# Designing a minibinder against a DUF1993 domain-containing protein

The target is a bacterial DUF1993 domain-containing protein.

Target sequence: MQLTMHQAAVPPLRRTLTNLIGVLAKAQAHAESQGLDPAVLLGSRLYPDMFPLTRQVQIAADIARRGVARLAGVEAAAVADDETSFEQLIVRLRNAIGELDGYSPEQLEGSAGRQVTVPVGRGQTITMEGWPFLSSFVLPNVYFHVTTAYGILRHNGVVLGKRDYLGEP

Starting binder sequence: DNEEFKKEFKKLKKKLKKEMEDYDDGEDEIEFLERIVARIREFRASVSNSPETQELAKKFKAEVQSKLRDLYMFEGG

Modelled complex:
């Protein structure tokens, strides 16, 4: 059976965002059990010039949403980064998953060879085919930010392991 | 009161859009846009009792943050 672009994009992104919800739920429970202000974890970062936890989650969700939308040839709605709680971040992830679930295989048909134009700042764009866009930019970026979110939380003492990131088989 | 805040927001939005149009390469674009977002955030705080103006500012902030998301594809962590 041949792999489709939908199978390559939507199930993997849906899975990693779903697992991130579980990671955030553990972080919230950790803060409660330790008497920590959740804002301390939400604002934590691995180093001063890296993004805090809240931003890492927001970016992961948005790259997933915008990546699939570009493969489908549609525009994703802009979403403000207003979250100040674990509950609000979990809602953002659920909404992103819902958007991913709304794409049919037909909407992504033919996208592997389709030209995708991506802004890179300063009024410049680059163009690449949909498969390299998904495989070399969208997926690695989402994993980067999800893993960084995991790392921030683990560094702060939240009991997490690789299984939380990978999820159940 | 609500109409006055909406007028102030439209003035701010026009000013910020001009600054973004006039942006040049002398400054890091991520840092520039983050300051634009910060100014919108400050405005939203000053009109906390105007839900309609809050929503207009929230939408504009989201538009600027969307530009940042594109830059984060290649930079930022």

The binding outcomes given here are judged from the interfaces of predicted structures, so neither structures nor outcomes are measured.

## Contacts with the target's Arg122, Arg55 and Ala80–Asp82 loop

How does the starting binder fare with methionine in place of Asp25, in a loop, and alanine in place of Glu34, on helix 2?

Result: This mutant is a far poorer predicted binder. Originally, Asp25 forms a salt bridge with target Arg122, and Glu34 with target Arg55. Neutral side chains cannot replace these charge pairs, and the model finds no reliable binding pose. Either mutation could be responsible. The starting design remains the parent sequence, the best so far and the one on which mutants are built.

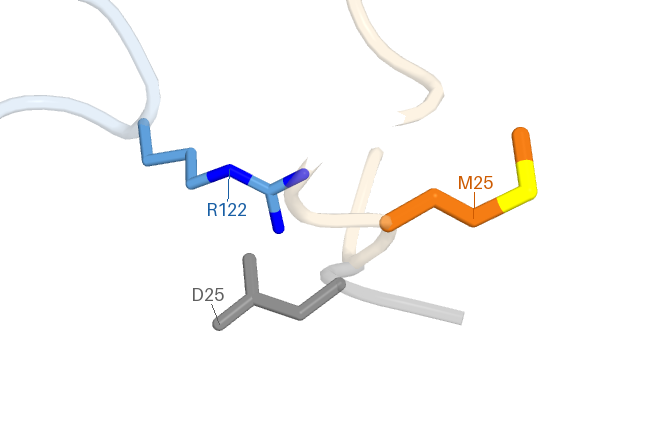
Methionine (orange) in place of Asp25 (gray) near target Arg122 (blue), with the mutant laid onto the parent's pose. Here and below, any dashes link polar atoms that lie close in one sampled model; the description keeps to bonds found in a majority of the models.

What happens with phenylalanine in place of Gln65, on the binder's helix 3?

Result: The mutation is expected to reduce affinity greatly. Gln65 rests against target Asp81 and hydrogen-bonds to both its backbone and its side chain. Phenylalanine cannot make those bonds, and its ring may crowd the target loop, although the mutant's placement is too uncertain to confirm this.

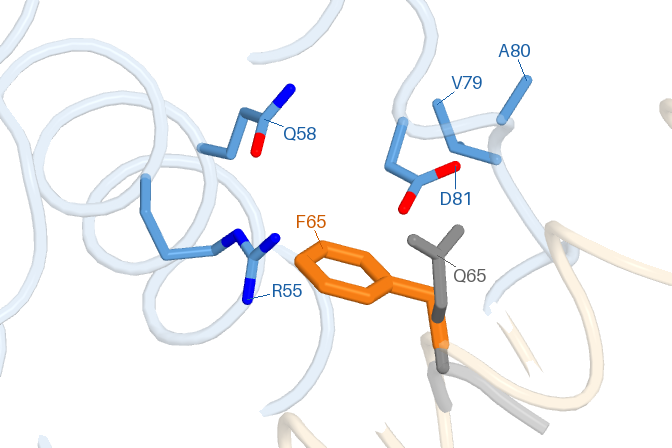
Phenylalanine in place of Gln65, with target Arg55, Gln58 and Val79 to Asp81.

What does tyrosine in place of the binder's Asp25 do?

Result: The mutant comes out behind in the prediction. An aromatic ring can stack against arginine, but no dependable pose emerges to show tyrosine doing so with target Arg122. Losing the aspartate's salt bridge is a plausible cause.

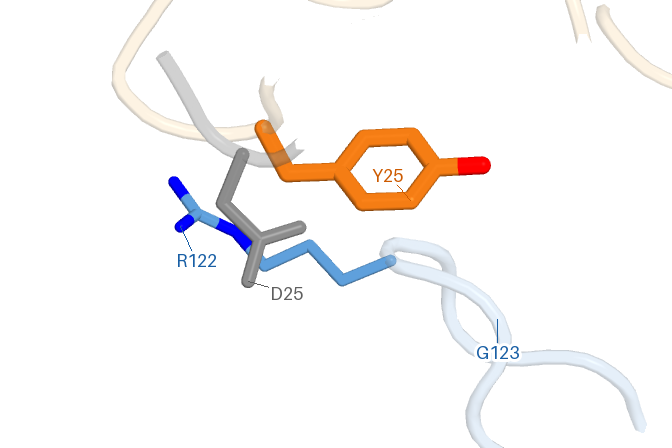
Tyrosine in place of Asp25, beside target Arg122 and Gly123.

How does lysine in place of the binder's Gln65 compare with the parent sequence?

Result: By the model, this mutant is much less likely to bind. Lysine might pair with target Asp81, the glutamine's hydrogen-bond partner, yet the complex takes no convincing shape. Since phenylalanine also fares badly here, fit and hydrogen-bond geometry may matter more than charge.

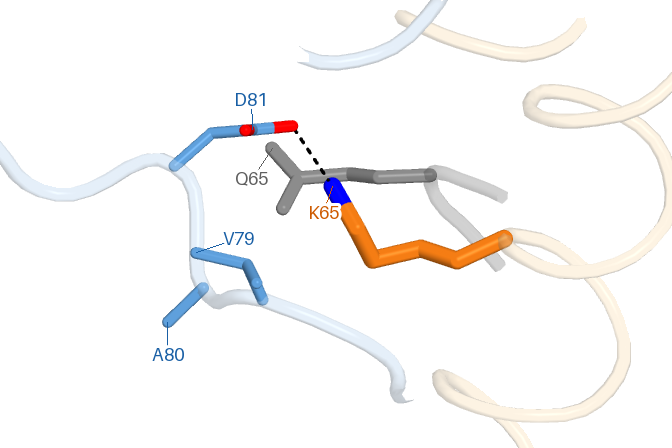
Lysine in place of Gln65, with target Val79, Ala80 and Asp81.

What if the binder has tyrosine in place of Asp28, in a loop, and proline in place of Glu34?

Result: This mutant falls far behind in the prediction, with no settled position on the target. Asp28 has no lasting target contact to lose, but replacing Glu34 again removes the salt bridge to target Arg55. Proline may also distort helix 2, because it lacks the backbone hydrogen that helical bonding uses. The two mutations' effects cannot be separated.

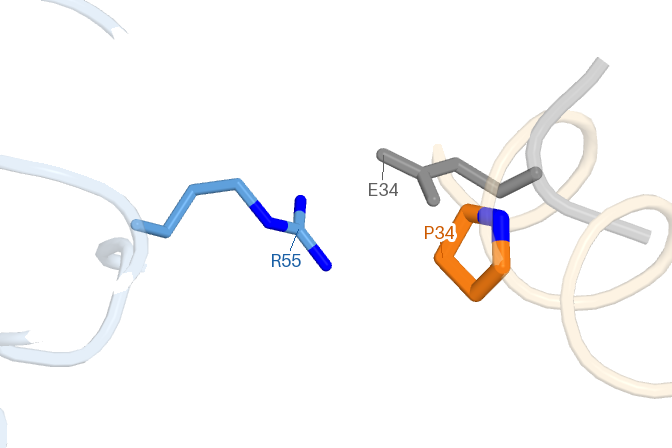
Proline in place of Glu34 near target Arg55, with the mutant laid onto the parent's pose.

What follows from histidine in place of both Lys58 and Leu71 on the binder's helix 3?

Result: The pair is expected to reduce affinity. In the parent sequence, Lys58 lies against target Ala80, while Leu71 only grazes target Val120 and Gly121. Histidine generally favors helices less than either residue, which may contribute. Without a trustworthy pose, the contacts cannot settle the cause.

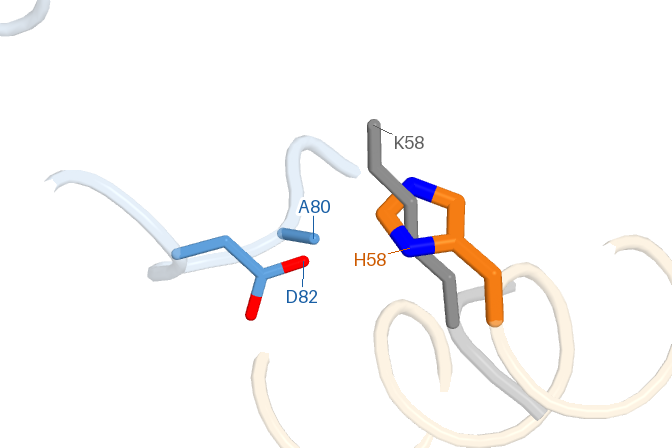
Histidine in place of Lys58, with target Ala80 and Asp82.

## Helix 3 and the binder's loops

Still on the starting design, what is the effect of glutamate in place of Tyr72, on helix 3?

Result: The mutant is a better predicted binder. Tyr72 lies against target Phe51 and Ile59 and hydrogen-bonds to target Arg55. Glutamate keeps both nonpolar contacts and forms a salt bridge with the arginine, which probably explains the gain. Elsewhere, binder Ser66 adds a backbone hydrogen bond to target Arg66, while binder Arg44 loses its salt bridge to target Asp82. Glu72 is carried into the parent sequence.

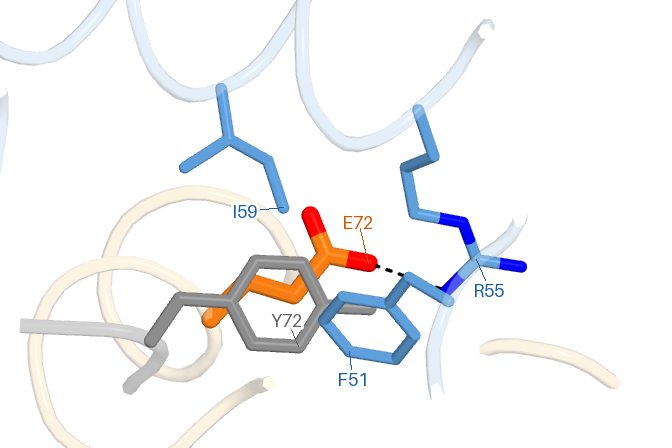
Glutamate in place of Tyr72, with target Phe51, Arg55 and Ile59.

How does the binder respond to tryptophan in place of Tyr23, in a loop, with leucine in place of Lys61, on helix 3?

Result: Together they are expected to enhance affinity. Tyr23 only brushes target Arg122, whereas the broader tryptophan ring rests against it. Leu61 gives up the lysine's salt bridge to target Asp82 and makes only light contact with that residue and Ala80. However, binder Arg44 regains its bridge to Asp82, and binder Arg41 hydrogen-bonds to the backbone of target Asp81, perhaps compensating. Neither mutation can be credited alone, and both join the parent sequence.

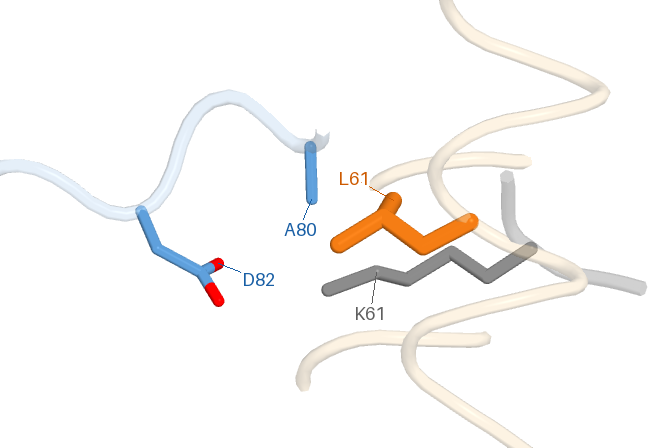
Leucine in place of Lys61, with target Ala80 and Asp82.

What about lysine in place of Gly77, at the binder's C-terminus?

Result: Predicted binding is essentially unchanged. Gly77 uses its backbone to hydrogen-bond to target Phe51 and Gln56. Lysine keeps the Phe51 bond, loses the Gln56 bond, and reaches target Met50 and Asp49, forming a salt bridge with the latter. The gains and losses may cancel, or a charge pair at a mobile chain end may be worth little. The parent sequence keeps glycine.

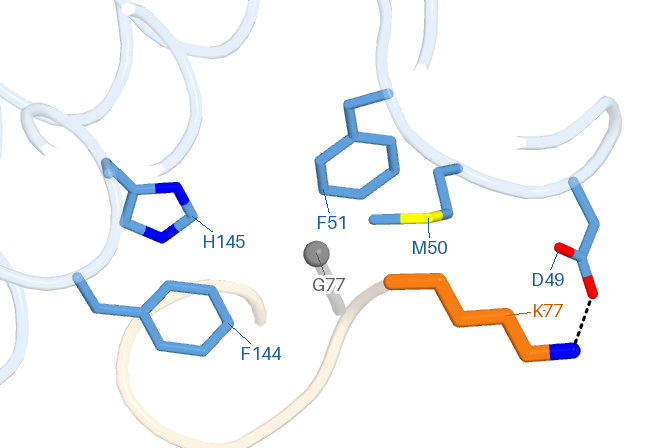
Lysine in place of Gly77, with target Asp49 to Phe51, Phe144 and His145.

## Helices 2 and 3 along the target surface

What comes of threonine in place of Ile30, on the binder's helix 2, together with serine in place of Gln65?

Result: A much poorer predicted binder emerges. Ile30 lightly touches target Arg55, and Gln65 lies against target Asp81 and hydrogen-bonds to its backbone. In this mutant neither replacement holds a stable target contact, and binder Met73 also parts from target Phe133. These losses may explain the drop, but the pair alone does not show which mutation causes it.

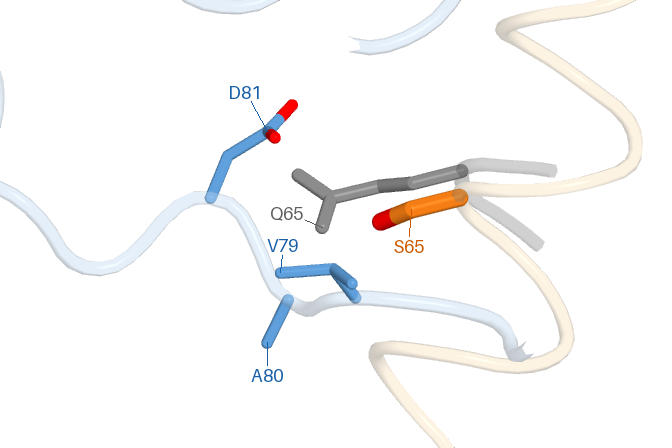
Serine in place of Gln65, with target Val79, Ala80 and Asp81.

Where does the binder stand with valine in place of Leu68 and lysine in place of Glu72, both on helix 3?

Result: The model rates it far less likely to bind and cannot place it reliably. Leu68 only skims target Arg55, but Glu72 forms a salt bridge with it, so lysine would turn attraction into repulsion. That reading agrees with the earlier gain from glutamate, though valine, a weaker helix former than leucine, may add to the loss.

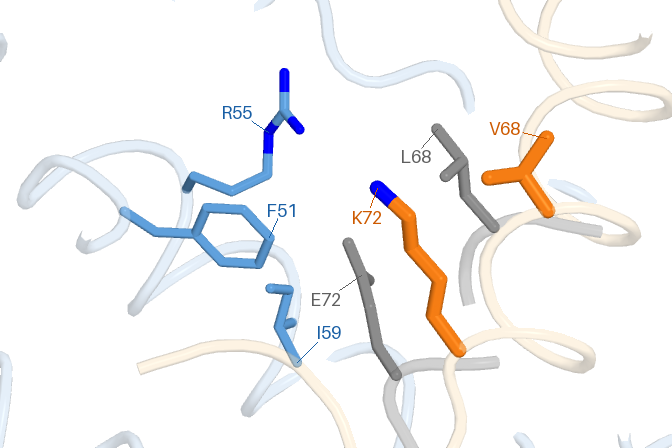
Lysine in place of Glu72 and valine in place of Leu68, with target Phe51, Arg55 and Ile59.

What happens with leucine in place of Glu29, on the binder's helix 2, and serine in place of Leu71?

Result: Affinity is expected to fall sharply. Leu29 sits against target Gly121 and Arg122 but cannot make the glutamate's hydrogen bond to the Arg122 backbone. Ser71, like the leucine, only grazes target Val120 and Gly121. Farther away, binder Lys58 loses target Ala80 and Asp82, and binder Glu72 comes near the similarly charged target Asp81. The pair seems to shift how helix 3 sits.

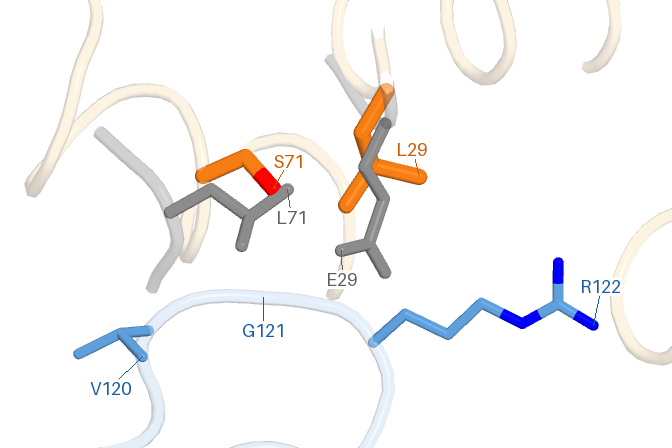
Leucine in place of Glu29 and serine in place of Leu71, with target Val120 to Arg122.

How does leucine in place of Arg41, on the binder's helix 2, combine with lysine in place of Gly77?

Result: The combination comes out behind in the prediction. Arg41 hydrogen-bonds to the backbone of target Asp81 and pairs with target Asp82. Leucine holds neither, and binder Arg44 also loses its bridge to Asp82. Lys77 makes the same contacts as when it is tried alone, with little effect, so losing Arg41 beside this acidic loop is the likelier cause.

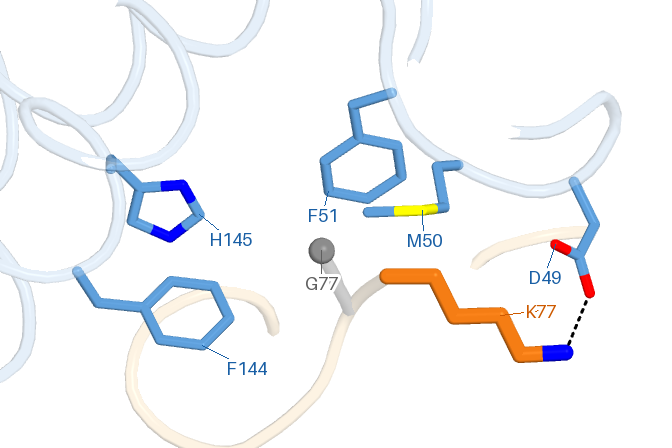
Lysine in place of Gly77 in the double mutant, with target Asp49 to Phe51, Phe144 and His145.

## Around the target's Asp81 and Phe51

With the parent sequence still carrying Trp23, Leu61 and Glu72, what do asparagine in place of Val37, on helix 2, and serine in place of Gln65 do?

Result: This mutant is more likely to bind, by the model. Val37 has no consistent target contact, while asparagine just reaches target Asp81. Ser65 preserves the glutamine's hydrogen bond to the Asp81 backbone and nestles against both Asp81 and target Ala80. A small polar side chain can apparently fit this loop, though its setting matters, since serine lacks these contacts alongside Thr30. The gain belongs to the pair, and both enter the parent sequence.

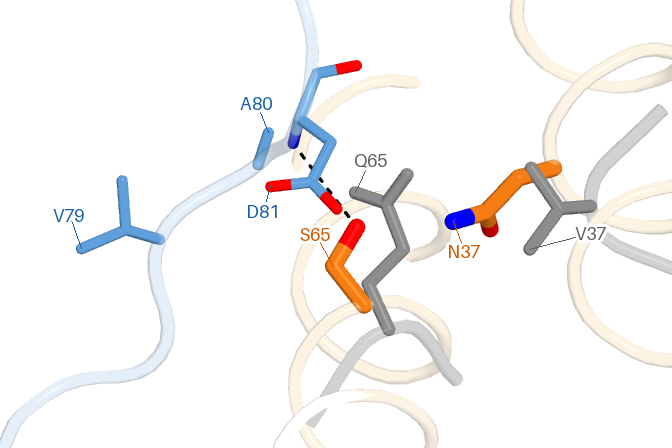
Serine in place of Gln65 and asparagine in place of Val37, with target Val79 to Asp81.

What if the binder takes phenylalanine in place of Arg41 and arginine in place of Gly77?

Result: The mutant comes out about level in the prediction. Phe41 trades the hydrogen bond to the backbone of target Asp81 for contact with target Asp82 and Thr84. Unlike the earlier leucine, it stays on the target, which may be why it is tolerated. Arg77 behaves like lysine, pairing with target Asp49, touching Met50 and keeping the Phe51 backbone bond while losing Gln56. Neither mutation is kept.

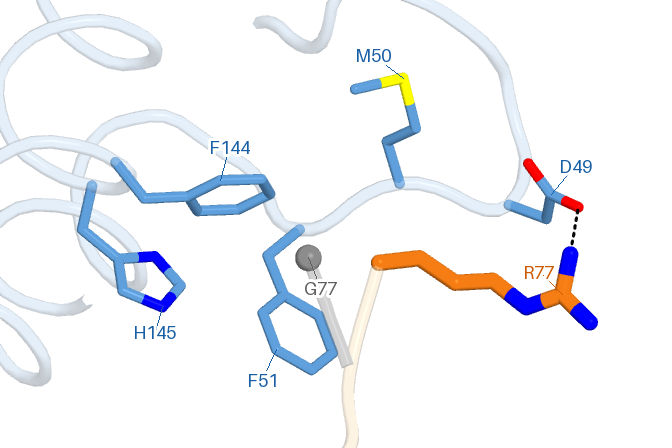
Arginine in place of Gly77, with target Asp49 to Phe51, Phe144 and His145.

What is the outcome of phenylalanine in place of Ser65 and methionine in place of Arg69, on the binder's helix 3?

Result: These mutations are expected to reduce affinity severely, and no credible pose remains. Arg69 forms salt bridges with target Asp62 and Asp81 and lies against target Ile59 and Arg66. Methionine is also long but has no charge for the aspartates. Phenylalanine removes the serine's hydrogen bond and is already very damaging alone in the starting design, so the cost of losing Arg69 is not isolated.

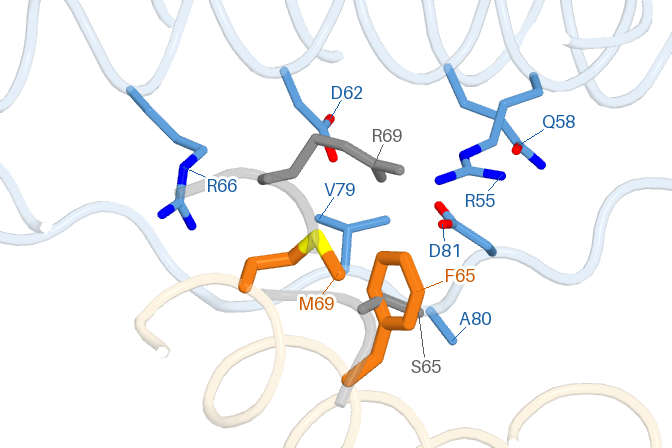
Methionine in place of Arg69 and phenylalanine in place of Ser65, laid onto the parent's pose near target Asp62, Arg66 and Asp81.

How does the binder fare with only threonine in place of Ile30?

Result: It is a far poorer predicted binder, and the parent sequence stands. In this parent, Ile30 rests on target Phe51, whereas the smaller, polar threonine lies against target Asp49. Binder Glu34 switches its salt bridge from target Arg55 to Arg45, and binder Arg41 and Leu61 lose their respective contacts with target Asp81 and Ala80. Isoleucine probably helps hold the binder in position, and its loss may also explain the earlier mutant combining Thr30 with Ser65.

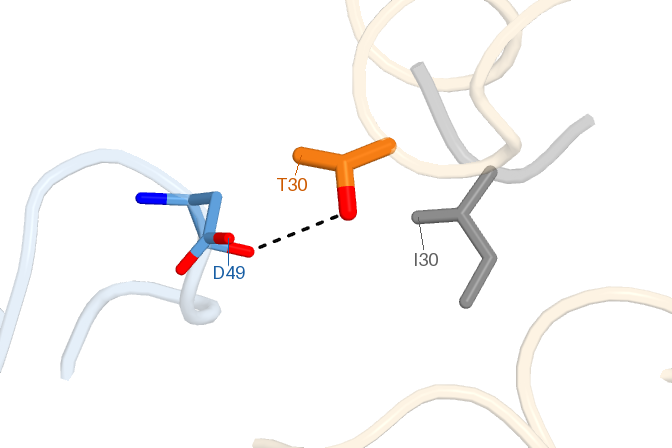
Threonine in place of Ile30 near target Asp49, with the parent laid onto the mutant's pose.

## The whole interface

The best design carries Trp23, Asn37, Leu61, Ser65 and Glu72. It is a far better predicted binder than the starting design, and its interface is modelled with confidence.

Final binder sequence: DNEEFKKEFKKLKKKLKKEMEDWDDGEDEIEFLERINARIREFRASVSNSPETQELAKKFLAEVSSKLRDLEMFEGG

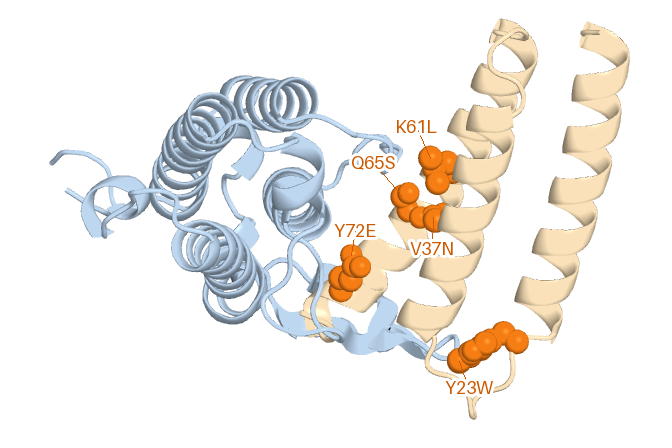
The final complex, with the target pale blue, the binder pale orange and the side chains that differ from the start as orange spheres.

The predictions favor acidic binder residues facing the target's arginines: Glu34 and Glu72 at target Arg55, and Asp25 at target Arg122. Binder Trp23 also lies against Arg122, and Glu29 hydrogen-bonds to its backbone. At the target's acidic patch of Asp62, Asp81 and Asp82, the favored design supplies the basic Arg41, Arg44, Lys58 and Arg69, although phenylalanine appears tolerable at 41. Position 65 suits a neutral hydrogen-bonding side chain, either glutamine or, alongside Asn37, serine.

Among nonpolar contacts, the predictions favor isoleucine at binder position 30, against target Phe51. Binder Met73 and Phe74 cover the hydrophobic surface around target Phe137, and Asp70 pairs with target Arg66 and Arg70, though no mutant tests these three. A positive side chain at 77 offers no clear predicted gain. The choices to avoid, by the model, are phenylalanine or lysine at 65, threonine at 30 and tyrosine at 25, along with, on the evidence of double mutants, a positive charge at 72 or the loss of glutamate at 29 or 34.